A nanobody against a YolD-like family protein from Halanaerobiaceae

The starting design was a 119-residue nanobody set against a YolD-like family protein from Halanaerobiaceae, or possibly one domain of it. Nothing was tested at the bench: all structures and effects on binding were predicted by a model. Residues are numbered sequentially along each chain, without an antibody numbering scheme.

Target sequence: MLKDRGNKKWTGLMLTEHRKALRKIWEHRNDIDKPVLDEQQLERLDILIKEAIRDQFKVKMVYYDQRRLYELEGKVSIKGSSLYLDNKSLDKDNIIDLVLI

Starting design: QVQLQESGGGLVQSGGSLRLSCAASRNNESMILMGWYRQAPGNQRELVASINDGGNTNYVDSVKGRFTISRDIAENTVYLQMNSLNPEDTAVYYCKGLYSEGFPVNIYWGKGTQVTVSS

Here is the predicted structure of the unmutated complex.
Amino acid sequence: MLKDRGNKKWTGLMLTEHRKALRKIWEHRNDIDKPVLDEQQLERLDILIKEAIRDQFKVKMVYYDQRRLYELEGKVSIKGSSLYLDNKSLDKDNIIDLVLI
Amino acid sequence: QVQLQESGGGLVQSGGSLRLSCAASRNNESMILMGWYRQAPGNQRELVASINDGGNTNYVDSVKGRFTISRDIAENTVYLQMNSLNPEDTAVYYCKGLYSEGFPVNIYWGKGTQVTVSS
Repeated sequence: MLKDRGNKKWTGLMLTEHRKALRKIWEHRNDIDKPVLDEQQLERLDILIKEAIRDQFKVKMVYYDQRRLYELEGKVSIKGSSLYLDNKSLDKDNIIDLVLI
Repeated sequence: QVQLQESGGGLVQSGGSLRLSCAASRNNESMILMGWYRQAPGNQRELVASINDGGNTNYVDSVKGRFTISRDIAENTVYLQMNSLNPEDTAVYYCKGLYSEGFPVNIYWGKGTQVTVSS
């Protein structure tokens, strides 16, 4: 909520631009920075991903995309040089956690 | 280090049953997933069944409805109940375990147990 500065009323132009800024803050209020994994966490993920691909285990993963975390489920595969969960292309660097189901 | 010991293999007639056991030695690592694999002569080793630490199970299609994987947490043992066996199930059966103590995932294999199904 905007606070008036004393008796001064803001103009329609100032109100419009202020409302746009507040909307952007509200729309991104649940955004997070990408979690930073240490070397041991990365090694764990690498092993689990390789095992899941080799034996076609189903996985549940925490995936970072567009400043948010998502829980995804499916089978991991490699097609060419690209990593997939079912038919969705993934960036391996955005996988935050993974469990074999 | 985890050591895996299979038992329960042997010779059985077609239509018969066997129960394989895979005992894991006591250790500081926690089970992530254990699985049974098999290798027939001339073939690649293939997954048969698996169970994770939450009790979720998976089976290859050729054994669904005939084989059941289960776990006894107190005895650190995983079982494979094999019913309605046929000669195509003849193979060496291996136990595999994925374990972790907080850091790297360690992969362990048993030495295998022979299952032979006669016609």

The binder's CDR3 lay along a helical stretch of the target. Its Phe103 touched target Gln40, Ser100 hydrogen-bonded to Arg44, and Val105 rested against Arg44, Ile47 and Leu48. Binder Leu98 and Ile107 packed against target Glu51, while Lys96 formed salt bridges with Glu51 and Asp55, close to the like-charged Arg54.

Nearby, binder Leu33 (CDR1), Leu47 (framework) and Ser50 (CDR2) gathered around Phe57 in a target loop. Framework Tyr37 hydrogen-bonded to target Asp55. The target's Leu100, in a strand, touched binder Leu33 and made a backbone hydrogen bond with Asn52 of CDR2.

Bottom line on V105L, in CDR3: poorer predicted binding than the starting design. Valine had sat against target Arg44, Ile47 and Leu48, but with leucine the complex could not be placed reliably. The longer side chain may have fitted badly in the loop as it then stood, though no contacts were available to confirm that.

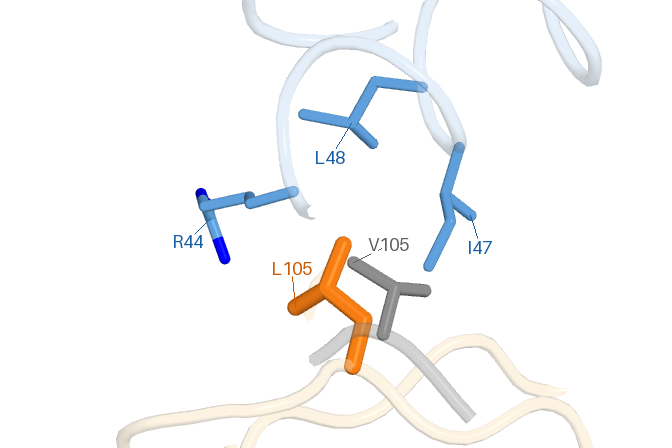
V105L beside target Arg44, Ile47 and Leu48, with the old side chain in gray, the new one in orange and target residues in blue. Dashes in these pictures mark polar contacts in a single prediction; the text counts only contacts that most of the models share.

V105Y was predicted to weaken binding greatly. It put a large aromatic ring with a polar tip where valine had met the same helical patch, and again no dependable pose emerged. Crowding was a plausible cause. The starting design remained the best so far.

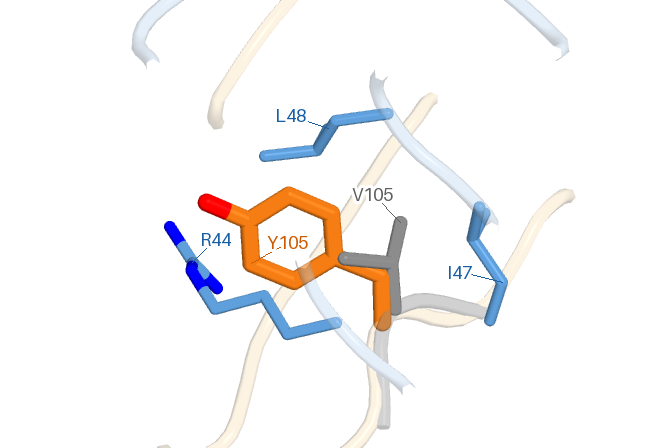
V105Y laid onto the earlier design's pose, near target Arg44, Ile47 and Leu48.

Computed against the starting design, I32E in CDR1 came out positive for binding. Isoleucine had only grazed target Arg44 and Leu48, whereas glutamate formed a salt bridge with Arg44. Elsewhere, binder Pro104 gained contact with target Ile47, and Lys96 lost its bridge to Asp55. Trading an underused hydrophobic side chain for a complementary charge probably outweighed that loss. I32E was carried forward.

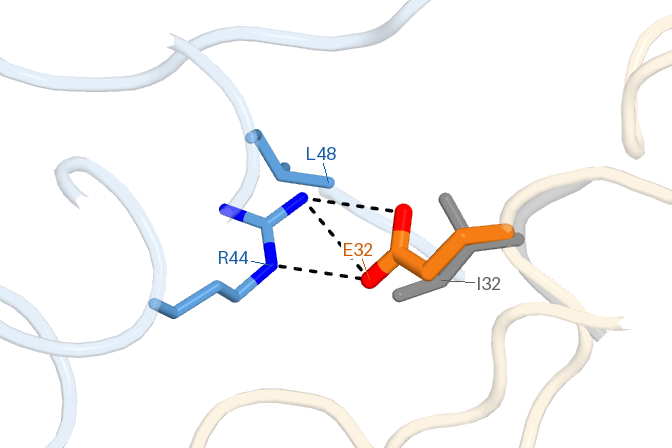
I32E with target Arg44 and Leu48, the old binder laid onto the new pose.

The bottom line on K96S, in CDR3, was much poorer predicted binding than the best design so far. Lysine had paired with target Glu51 despite the nearby positive charge of Arg54. Serine is short and neutral, and the variant had no trustworthy pose. The salt bridge was apparently worth more than any relief from repulsion.

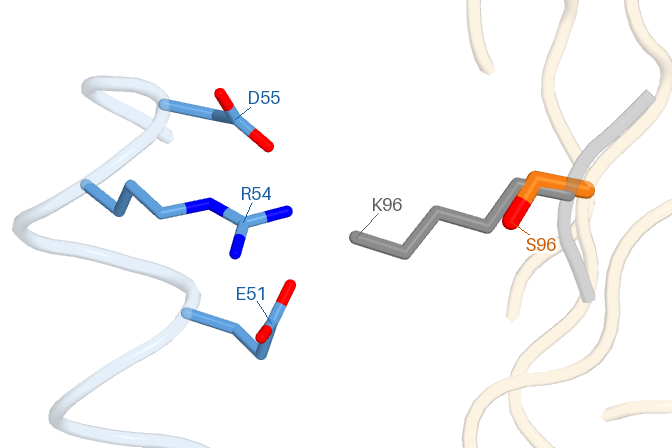
K96S laid onto the earlier design's pose, near target Glu51, Arg54 and Asp55.

N58W, in CDR2, sharply weakened binding in the prediction. Asparagine had made only glancing contact with target Ile101, and with tryptophan the model did not settle on an arrangement. A lightly engaged position does not necessarily have room for a large ring.

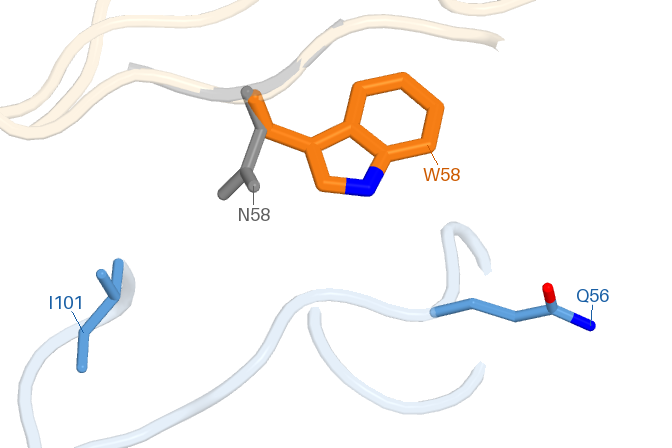
N58W laid onto the earlier design's pose, near target Gln56 and Ile101.

E32S was computed against the best design so far, and the outcome was negative for binding. The salt bridge to target Arg44 disappeared, and serine kept no consistent contact. Binder Ser100 gained a backbone hydrogen bond to Arg44, but Leu98 came away from target Glu51, and Pro104 from Glu43 and Ile47. This suggested that the glutamate also helped to keep CDR3 seated.

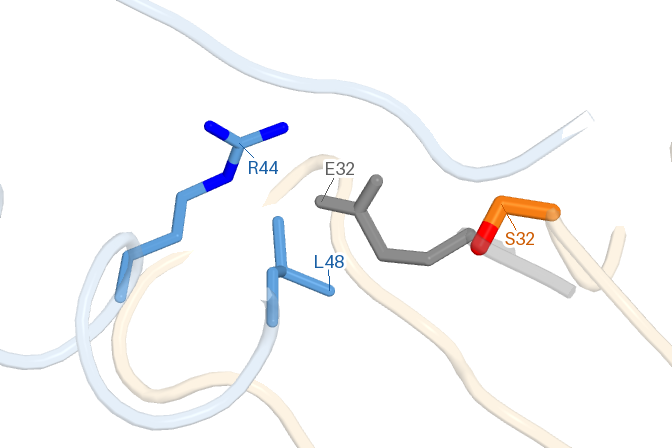
E32S beside target Arg44 and Leu48.

For E32D, the bottom line was far poorer predicted binding. Aspartate kept the negative charge that had paired with target Arg44, yet gave no reliable pose. It is one methylene shorter than glutamate, so reach and geometry probably mattered along with charge.

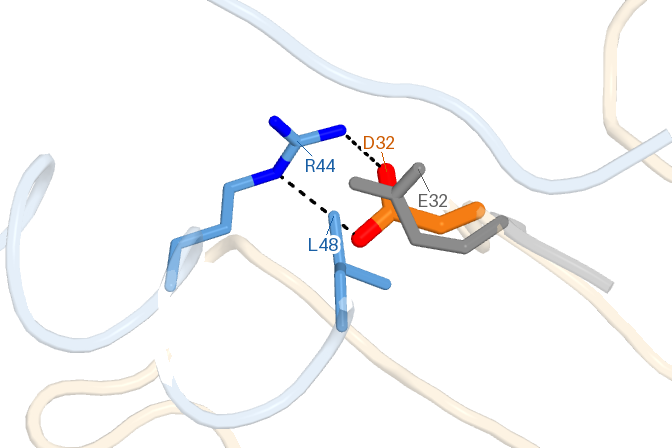
E32D beside target Arg44 and Leu48.

E32H was expected to weaken binding severely. Histidine offered target Arg44 a mostly neutral ring in place of a flexible acid, and the binder's placement became uncertain. This too fitted a preference for an acid long enough to meet the arginine. Glu32 stayed.

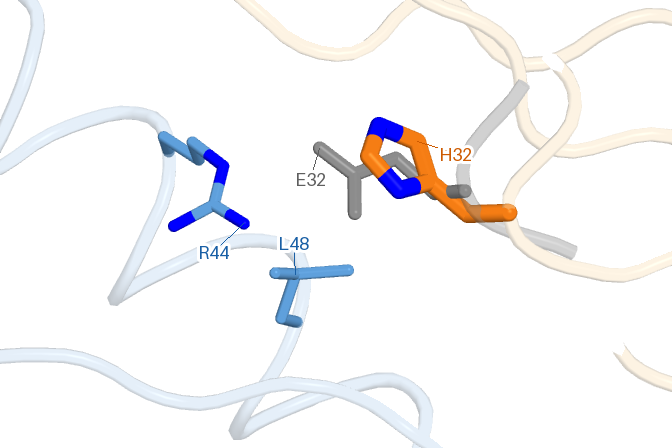
E32H beside target Arg44 and Leu48.

Computed against the best design so far, P104T in CDR3 was about flat for binding. Proline had lain against target Glu43, Arg44 and Ile47, while threonine merely brushed Gln40. Binder Asn56 also lost contact with target Ile101, and Val105 with Leu48. The contacts did not explain why these losses cost so little. The change was not kept.

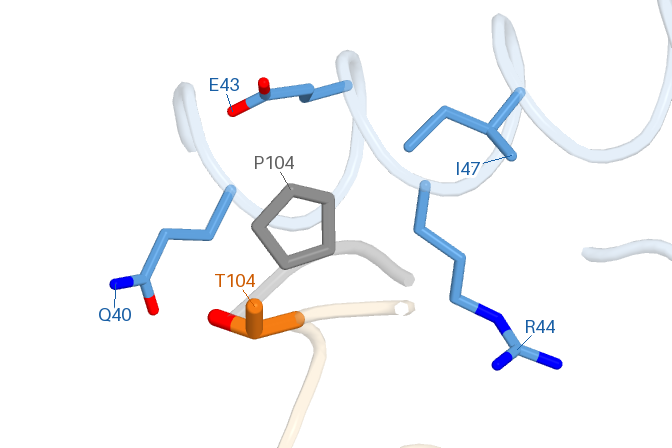
P104T among target Gln40, Glu43, Arg44 and Ile47.

Bottom line on S50G, in CDR2: poorer computed binding. Serine had packed against target Phe57, and glycine made no lasting contact. Removing even this small side chain probably left a gap beside the ring, and may have loosened the binder's backbone.

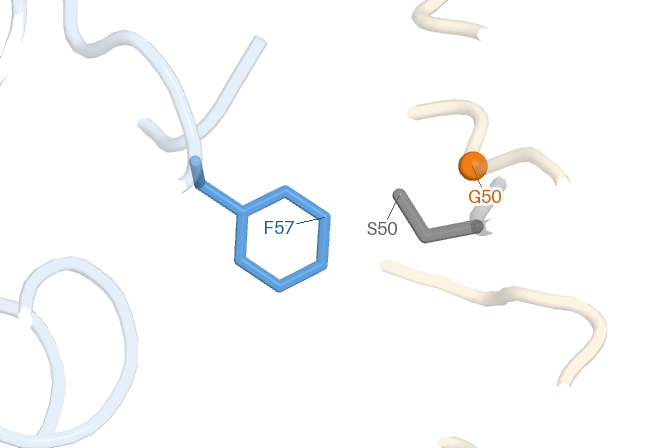
S50G beside target Phe57.

N58Y was predicted to weaken binding substantially. The light touch of asparagine on target Ile101 gave way to a complex that could not be positioned with confidence. Taken with the tryptophan variant, this suggested that the site tolerated aromatic bulk poorly.

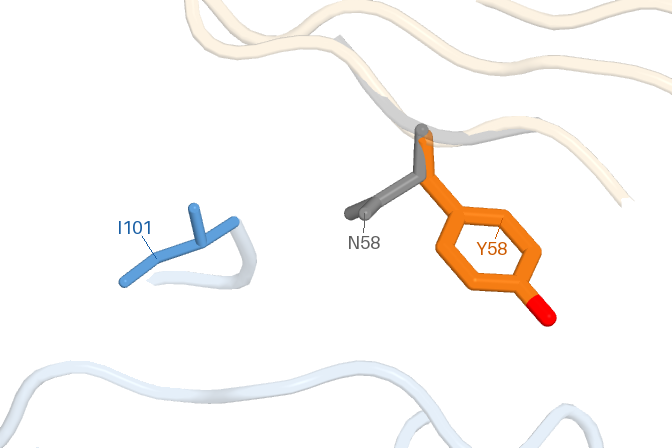
N58Y laid onto the earlier design's pose, near target Ile101.

The computed outcome of P104I, against the best design so far, was positive for binding. Isoleucine gave up proline's contacts with target Glu43, Arg44 and Ile47 and packed against Gln40, while binder Val105 lost Leu48. Threonine had shifted the same way but scarcely reached Gln40, so the larger nonpolar side chain may have earned the gain by covering that residue better. P104I was carried forward with I32E.

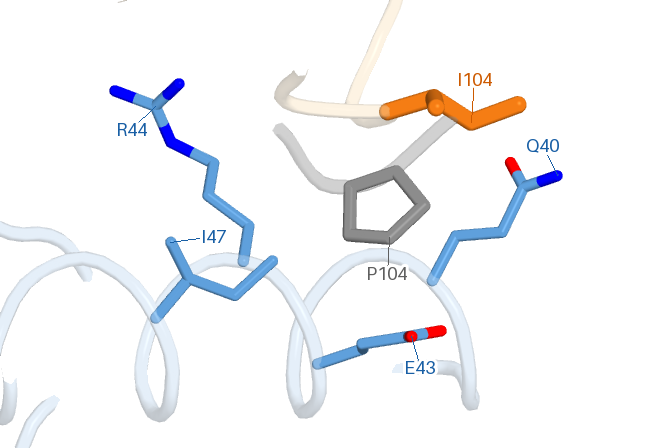
P104I among target Gln40, Glu43, Arg44 and Ile47.

For F103Y, in CDR3, the bottom line was essentially unaffected binding in the model. Both rings lay against target Gln40 and Gln41, and tyrosine added a hydrogen bond to Gln41. Such a bond can gain little if it only replaces bonds to water. Phe103 was retained.

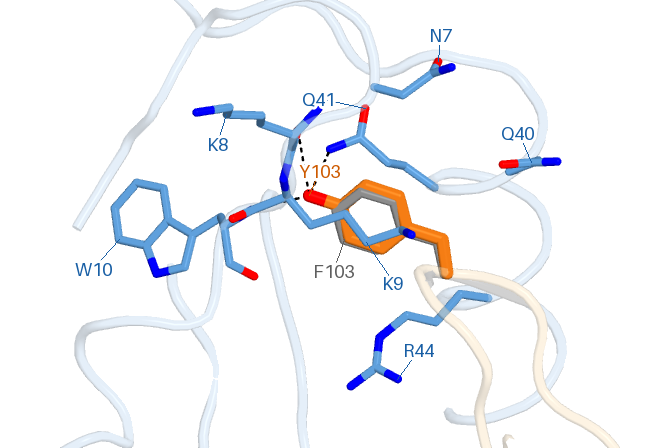
F103Y with target Trp10, Gln40, Gln41 and Arg44 among the residues drawn, the old binder laid onto the new pose.

V105L, now made on the design carrying I32E and P104I, was predicted to improve binding. Valine in this background touched target Arg44 and Ile47, while leucine packed against Ile47 and Leu48. Its extra reach appeared to recover the hydrophobic contact lost with P104I. The same change had hurt the starting design, so its value depended on one or both of the intervening changes, perhaps through how the loop sat. V105L was carried forward.

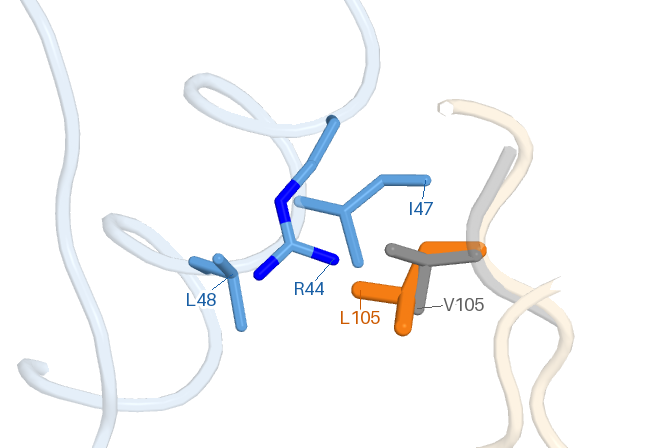
V105L with target Arg44, Ile47 and Leu48, the old binder laid onto the new pose.

Computed against this new best design, S100E in CDR3 was strongly negative for binding. Serine had by now been only skimming target Arg44. Glutamate packed against it and formed a salt bridge, and binder Leu105 also gained contact with it. These additions did not explain the result. One possibility was that a second acid competed with binder Glu32 for the same arginine while paying to shed its water.

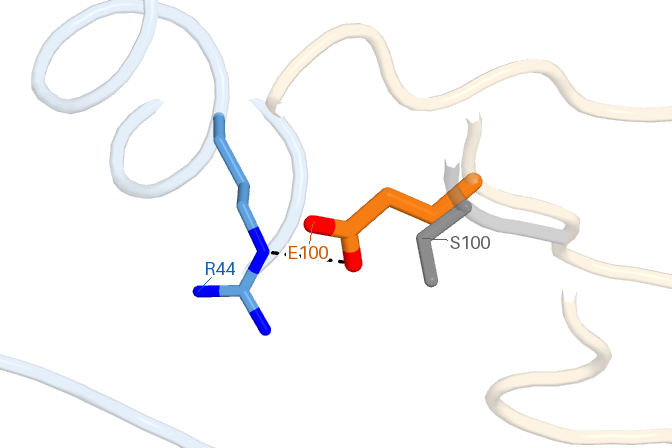
S100E beside target Arg44.

The bottom line on F103Y, repeated with Leu105 in place, was little change in predicted binding. Tyrosine kept phenylalanine's packing on target Gln40 and Gln41 and also met Leu13, Met14, Leu15 and His18. It hydrogen-bonded to His18, Gln41 and the backbone of Leu13 and Met14. The contacts with the target's N-terminal segment had been absent from the earlier tyrosine variant, so they may have reflected a loosely placed part of the chain. The change was not kept.

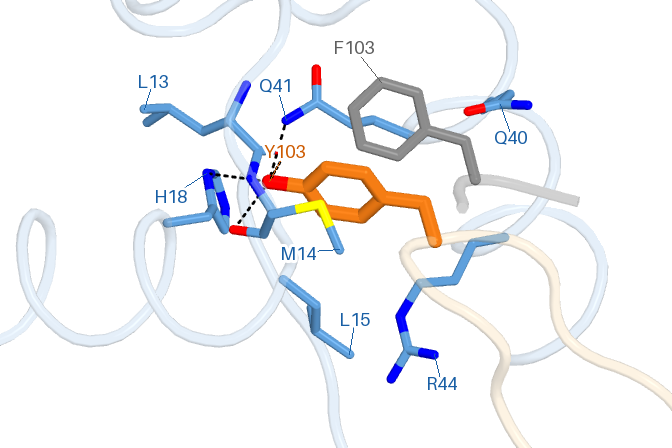
F103Y among target Leu13, Met14, Leu15, His18, Gln40, Gln41 and Arg44.

L105I weakened binding in the prediction. Leucine had covered target Ile47 and Leu48, whereas isoleucine met Arg44 and Ile47, as valine had just before. Isoleucine and valine both branch next to the backbone, and in this background leucine's more distant branch seemed better placed to reach Leu48.

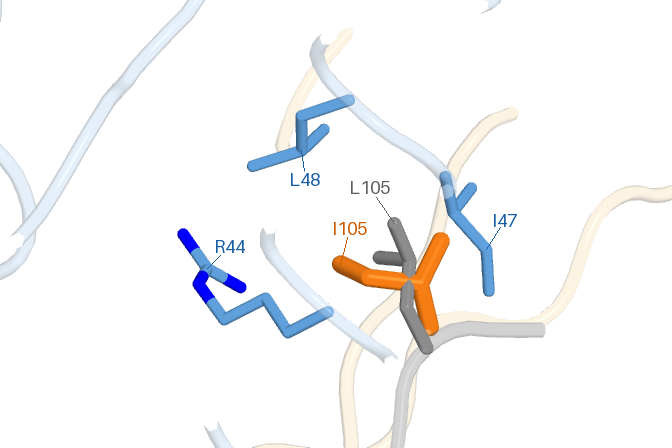
L105I beside target Arg44, Ile47 and Leu48.

F103S was computed against the best design so far and came out roughly flat for binding. Serine still touched target Gln40 and Gln41, as phenylalanine had. Together with the tyrosine variants, this implied that the ring contributed little. Phe103 stayed.

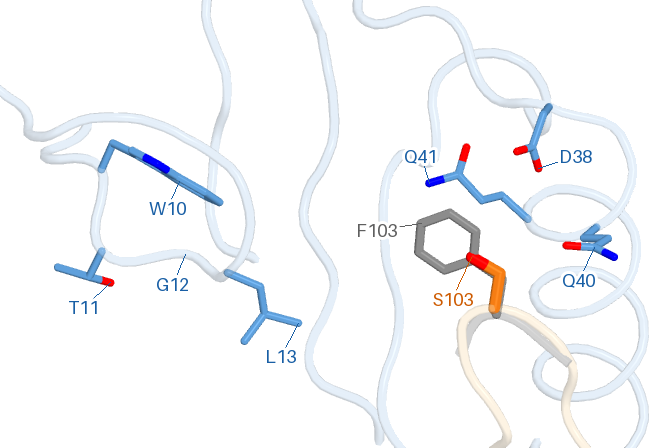
F103S with target Thr11, Leu13, Asp38, Gln40 and Gln41 among the residues drawn.

The best design overall carried I32E, P104I and V105L. Its predicted binding was far better than that of the start, and its interface was modelled with confidence.

Final design: QVQLQESGGGLVQSGGSLRLSCAASRNNESMELMGWYRQAPGNQRELVASINDGGNTNYVDSVKGRFTISRDIAENTVYLQMNSLNPEDTAVYYCKGLYSEGFILNIYWGKGTQVTVSS

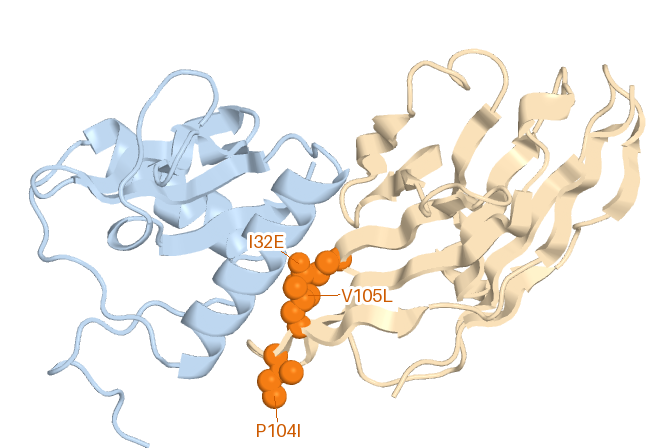
The whole final complex, with the target in pale blue, the binder in pale orange and the side chains that differ from the start as orange spheres.

Against this target, the predictions favored matched charges and closely fitted packing along the helical face. Binder position 32 did best with glutamate for target Arg44, and position 96 with lysine for Glu51. Isoleucine at 104 suited target Gln40. With Glu32 and Ile104 present, leucine at 105 best covered target Ile47 and Leu48. Position 103 accepted either a ring or a small polar side chain.

Around the target's Phe57, the predictions favored keeping binder Ser50. They also favored Asn58, which in the final design hydrogen-bonded to the backbone of target Ile101. Binder Leu33, Tyr37, Leu47, Asn52 and Ile107 completed the interface but were never varied, so their preferences remained unknown.

The predictions argued against aromatic rings at binder position 58, a shorter acid or neutral residue at 32, serine at 96, glycine at 50 and a second acid at 100. At 105 they disfavored isoleucine and, in the starting background, tyrosine and even leucine. Added contacts alone were a poor guide, and a side chain's worth could shift once other positions had changed.